User: A lone tryptophan marks this site on the antitoxin Xre/MbcA/ParS-like toxin-binding domain-containing protein from Rhodanobacteraceae.

The target is: MDLADNPHVKGVVQAVEAISGDRDKAVAWLQEPIATFGGKTALELVAECRTDDLLGYIQSFESGYVG

The starting nanobody is: EVQLVESGGGVVQPGGSLRLSCAASGFTFSRAILYWYRQAAGIERELIASILNNGVTDYVDSVKGRFTISRDNSENTMYLQMNSLRAEDTGLYYCARPNKSASIFASPNDPGYEYWGQGTLVTVSS

This is the structural model for those sequences.
């Protein structure tokens, strides 16, 4: 399946690229286990209809995050 | 300054329960993702539970169904309710939040990734 064709996956890549500045790393990251989500990947979370949870996590890394 | 202070640890028998608390200050608690980690002797620190700012929770398989993470934004406090405790749950329990400047590509186990508390000791023994 082409990742560029899934609108939820596109939105995730765009969100990660926006905070990281690196689209290639954002795409590669989609298959990395995420400890915050019990080791699930971004692709697994999208398949489980948890894209909004994942986007909330990504947004916590924005430069406006209050420490 | 960011401060995280764990409490509630102690000695319990197998099958027992404990409730850990994490008192937080120095940041906007309601906007932060928060974690519980544990570390047994001779083992690397293990992320066991997470709670997003909107209350969504996740757990590692070894604690699912036995541990419950929760937060009270009005009290700037996070909790870990631990039920059906086992000997393998023995360890030092830490609460943590991500470093403000942490990269999304960094591992949450990297030394500079998160702010940490001092830890609270949980011992499960008969």

How do they meet?

Model: Numbering each chain sequentially, the binder's CDR3 rests on a largely hydrophobic patch around target Trp29, while CDR2 lies along target Thr36 and Phe37. All structures and outcomes here are computed, not measured in experiments.

User: The first round is P108S in CDR3, where proline rests on target Ala35. Where does it stand against the starting design?

Model: Level in predicted binding, so the start remains the current lead. Serine only grazes target Ile34 and Ala35, suggesting the proline ring is dispensable in this design.

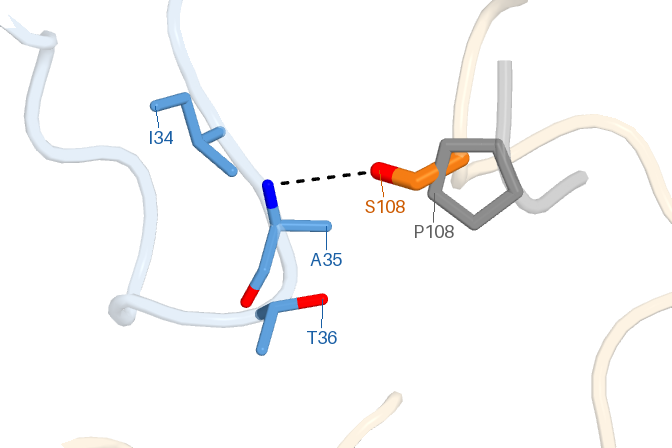
P108S beside target Ile34, Ala35 and Thr36, with the old side chain gray, the new one orange and target residues blue. These views use one predicted model apiece and draw its polar contacts as dashes; the text counts only contacts that most of the models share.

User: Binder Ser50 in CDR2 hydrogen-bonds to the backbone of target Thr36. Does S50R give better affinity?

Model: No, predicted affinity is poorer. No reliable bound arrangement emerges; arginine is probably too long for a space that suits a small hydroxyl.

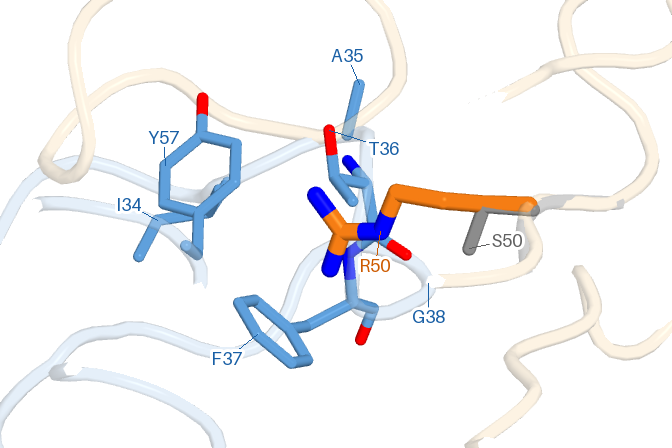
S50R laid onto the earlier pose, near target Thr36, Phe37 and Tyr57.

User: Binder Phe105 in CDR3 lies against target Val16, Ser20, Lys25, Ala26 and Trp29. Does F105V damage the interface?

Model: Yes, binding is expected to suffer. The variant cannot be placed with confidence, and valine presumably fails to cover the surface the aromatic ring spans.

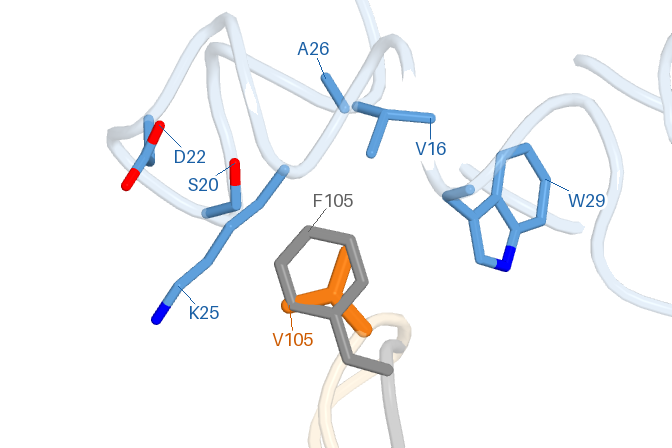
F105V among target Val16, Ser20, Lys25, Ala26 and Trp29.

User: Binder Ser103 in CDR3 just brushes target Phe61. Where does S103G stand?

Model: Level with the current lead in the predictions. Glycine keeps that glancing contact, so the hydroxyl seems to add little.

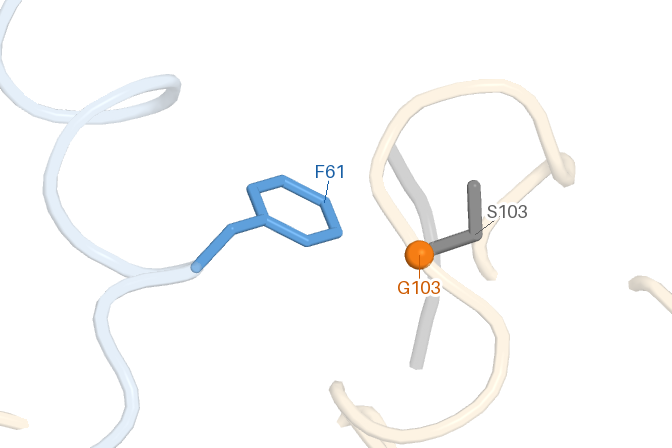
S103G beside target Phe61.

User: In CDR1, binder Arg31 skims target Tyr65 and Val66. Does R31F improve affinity?

Model: No, computed affinity is about equal. Phenylalanine skims the same residues, probably too peripherally to bury its ring.

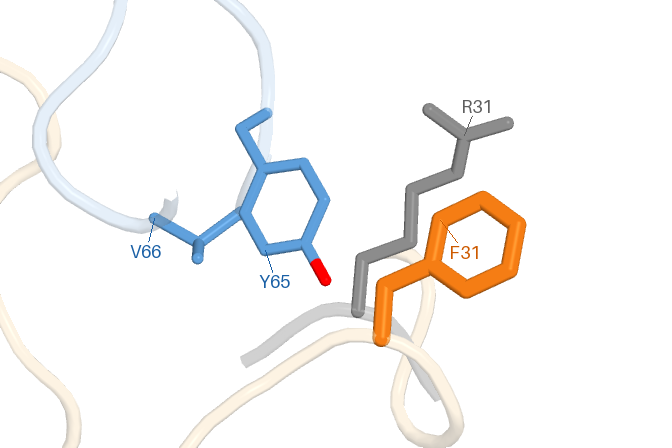
R31F beside target Tyr65 and Val66.

User: Binder Lys100 in CDR3 leans on target Tyr65. Does K100R harm the interface?

Model: No, binding is predicted to hold. Arginine keeps the charge but only brushes target Phe61 and Tyr65, suggesting lysine's packing matters little.

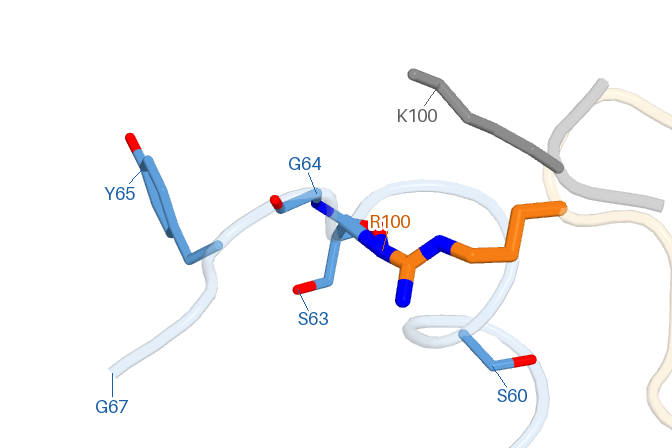
K100R near target Ser60, Ser63 and Tyr65.

User: S103W replaces the binder serine that grazes target Phe61. Where does that variant stand?

Model: Behind the current lead in predicted binding, with no dependable pose. Since glycine is tolerated here, tryptophan's bulk is the likely problem.

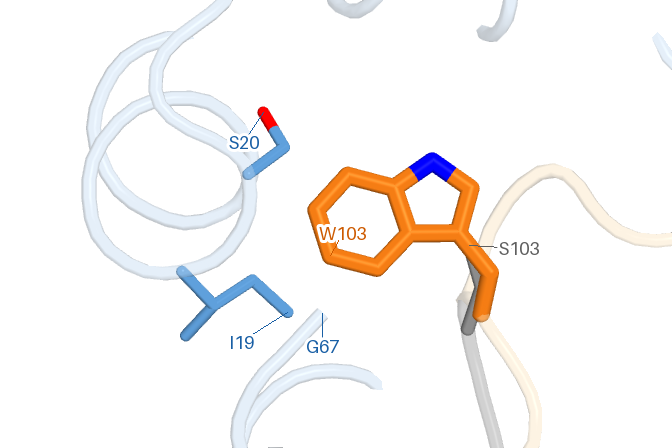
S103W with target Ile19, Ser20 and Gly67.

User: Binder Ser101 in CDR3 has no consistent target contact. Does S101Q give better affinity?

Model: No, modelled affinity is about the same. Glutamine just reaches target Val66, apparently too lightly to matter.

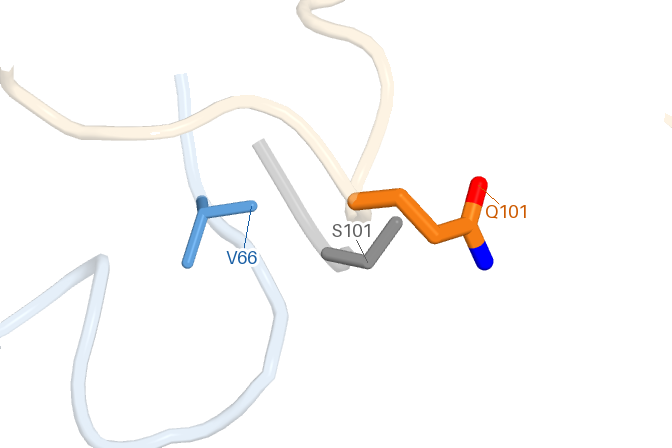
S101Q beside target Val66.

User: Binder Ala102 in CDR3 lightly touches target Phe61. Is A102R damaging?

Model: No, binding is expected to hold, and the start remains the current lead. Arginine grazes target Tyr57, Phe61 and Val66, while binder Pro108 loses its packing on target Ala35. These changes may be minor or may cancel.

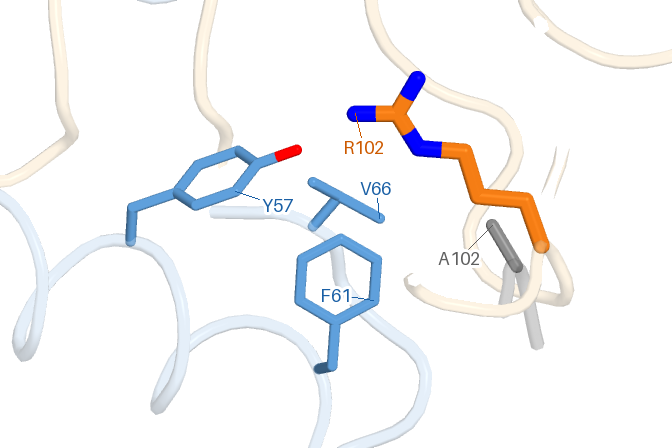
A102R near target Tyr57, Phe61 and Val66.

User: Binder Pro98 in CDR3 makes faint contact with target Tyr65. Where does P98L stand?

Model: Far ahead in predicted binding, and it becomes the current lead. Leucine settles against target Phe61 and the binder repositions. Binder Lys100 gains a hydrogen bond from its backbone to that of target Glu62, and binder Ser101 also bonds to Glu62. Replacing proline plausibly both frees the backbone and adds hydrophobic packing.

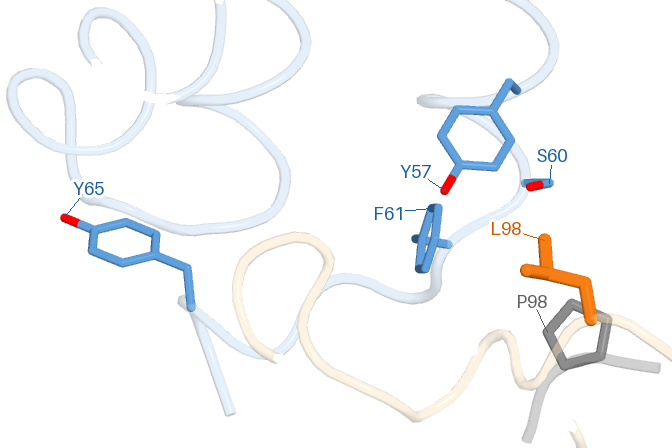
P98L among target Tyr57, Ser60, Phe61 and Tyr65.

User: Binder Asp58 in CDR2 touches target Phe37 and forms a salt bridge with target Arg50. Does adding D58Y damage the interface?

Model: Yes, predicted binding suffers. In an altered pose, tyrosine meets target Phe37, Gly38 and Lys40, but the salt bridge and the bonds to target Glu62 disappear. New contacts, including a backbone hydrogen bond from binder Thr57 to target Arg50, apparently cannot compensate.

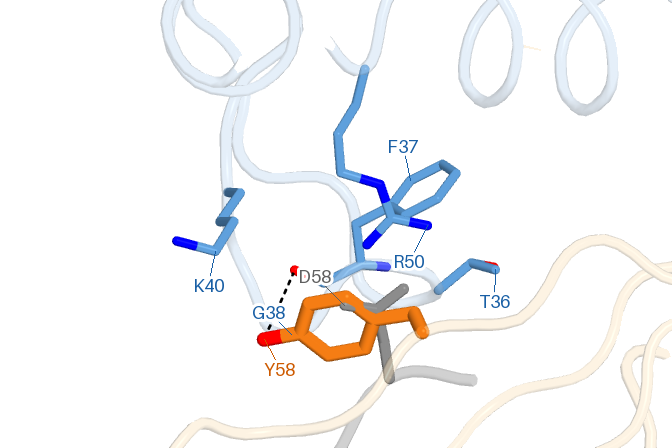
D58Y near target Phe37, Gly38, Lys40 and Arg50.

User: Binder Leu98 now sits against target Phe61. Does L98Y give better affinity?

Model: No, predicted affinity is far poorer. Tyrosine still meets Phe61, but the bonds to target Glu62 vanish, binder Leu52 trades target Phe37 for Tyr57, and binder Lys64 nears the like-charged target Lys40. The larger ring probably disturbs the surrounding fit.

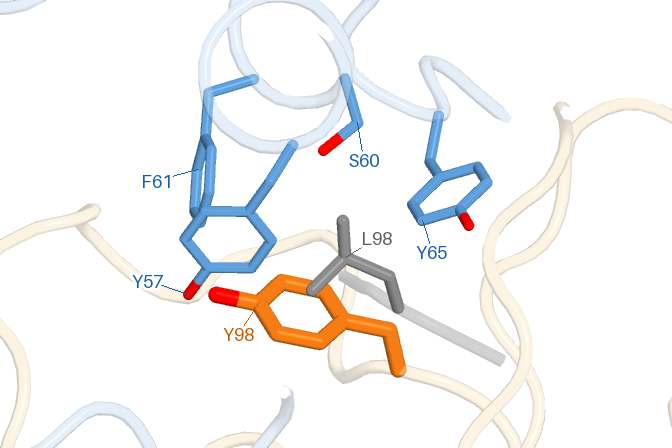
L98Y among target Tyr57, Ser60, Phe61 and Tyr65.

User: D58L replaces the binder aspartate that contacts target Phe37 and Arg50. Does this substitution hurt?

Model: Yes, computed binding suffers greatly, and no trustworthy pose emerges. Leucine, like tyrosine, cannot form the salt bridge, which points to the negative charge as important.

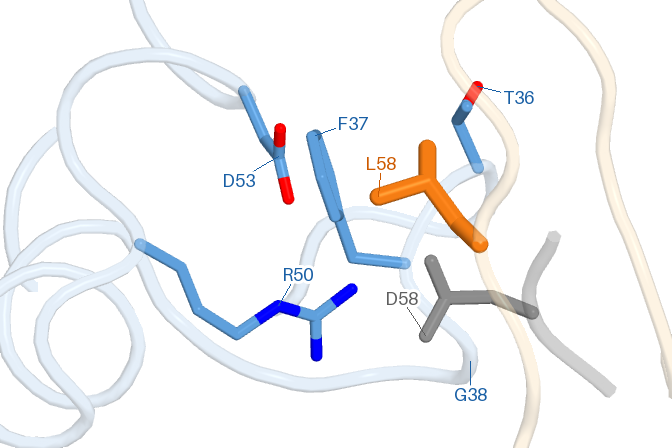
D58L near target Phe37, Arg50 and Asp53.

User: Binder Ile104 in CDR3 nestles among target Val16, Ile19, Trp29, Ile58 and Phe61. Where does I104L stand?

Model: Behind the current lead, as modelled. Leucine touches target Val16, Trp29, Tyr57 and Phe61 and makes a backbone hydrogen bond to Trp29, but misses target Ile19 and Ile58. The bonds to target Glu62 also go, as does binder Phe105's contact with target Ala26. The patch seems sensitive to branching as well as hydrophobicity.

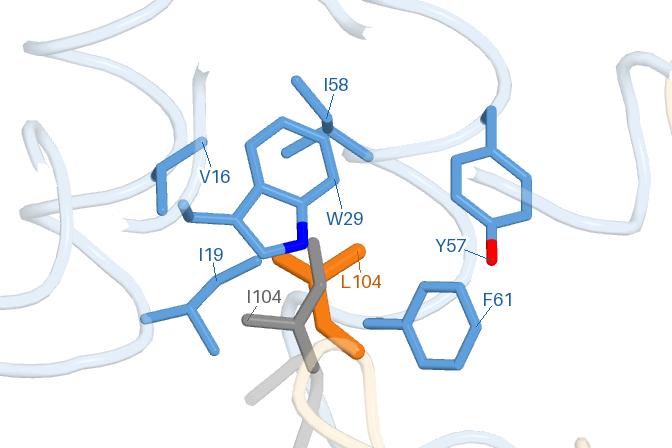
I104L among target Val16, Ile19, Trp29, Tyr57, Ile58 and Phe61.

User: In the current lead, binder Pro108 and target Ala35 share a backbone hydrogen bond. Does P108E improve affinity?

Model: No, expected affinity is poorer. Glutamate rests on Ala35, but the binder moves and loses its bonds to target Glu62. Serine is tolerated in the starting design, so the added charge or length may be responsible, or the newer pose may depend more on proline.

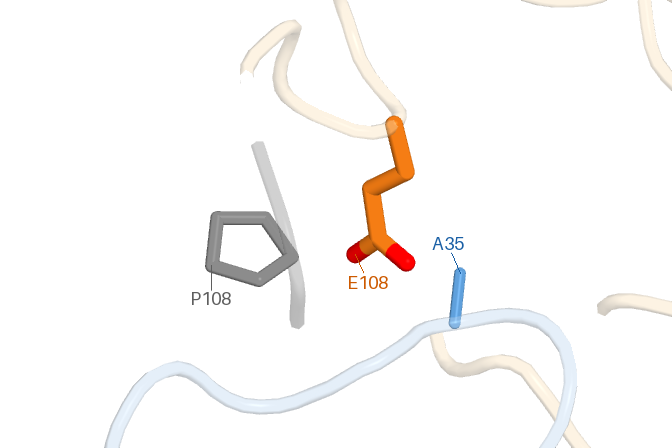
P108E beside target Ala35, with the old binder laid onto the new pose.

User: L98W replaces the binder leucine lying against target Phe61. Does it damage the interface?

Model: Yes, binding is predicted to suffer badly. Tryptophan keeps contact with Phe61, but the pose changes: binder Ile33 leaves target Tyr57, binder Leu52 leaves target Phe37, and the backbone bond to target Glu62 breaks. Binder Lys64 again approaches target Lys40. As with tyrosine, the ring looks too bulky.

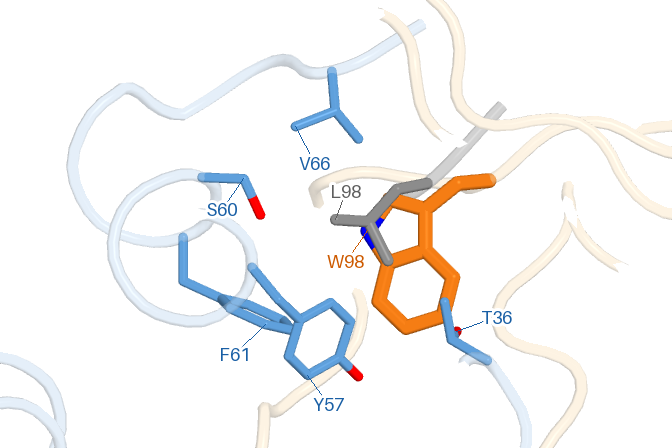
L98W near target Thr36, Tyr57, Ser60 and Phe61.

User: Binder Glu114 in CDR3 makes no lasting target contact. Does E114S give better affinity?

Model: Yes, predicted affinity is far better, making this the current lead. Serine has no stable contact either, though binder Ile104 gains packing against target Tyr57. The contacts do not explain so large a gain; removing a negative charge may ease repulsion from a target that is acidic overall.

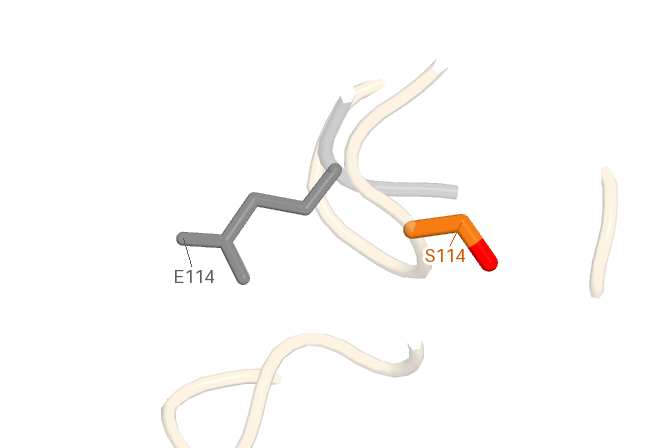
E114S, with no target residue close enough to be drawn.

User: Which design is best overall?

Model: The one carrying P98L and E114S, which has a confidently modelled interface and is predicted to bind far better than the start.

Its sequence is: EVQLVESGGGVVQPGGSLRLSCAASGFTFSRAILYWYRQAAGIERELIASILNNGVTDYVDSVKGRFTISRDNSENTMYLQMNSLRAEDTGLYYCARLNKSASIFASPNDPGYSYWGQGTLVTVSS

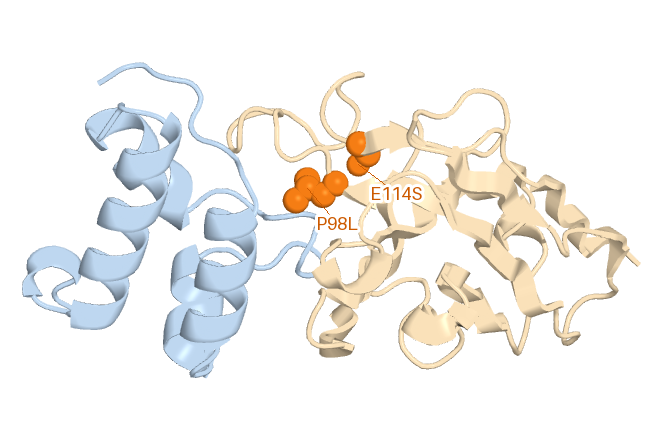
The final complex, with the target pale blue, the binder pale orange and the P98L and E114S side chains as orange spheres.

User: What does this target want from a binder?

Model: The predictions favor closely fitting hydrophobic side chains in CDR3: binder Ile104 and Phe105 around target Trp29, and binder Leu98 against target Tyr57 and Phe61. They also favor keeping the hydrogen bonds from binder Lys100 and Ser101 to target Glu62. In CDR2, they favor a small polar binder Ser50 beside target Thr36 and an acidic binder Asp58 facing target Arg50. Away from direct contact, serine is preferred to glutamate at binder position 114.

On the binder, they argue against large aromatics at 98 and 103, arginine at 50, losing the charge at 58, different branching at 104, a smaller side chain at 105 and glutamate at 108.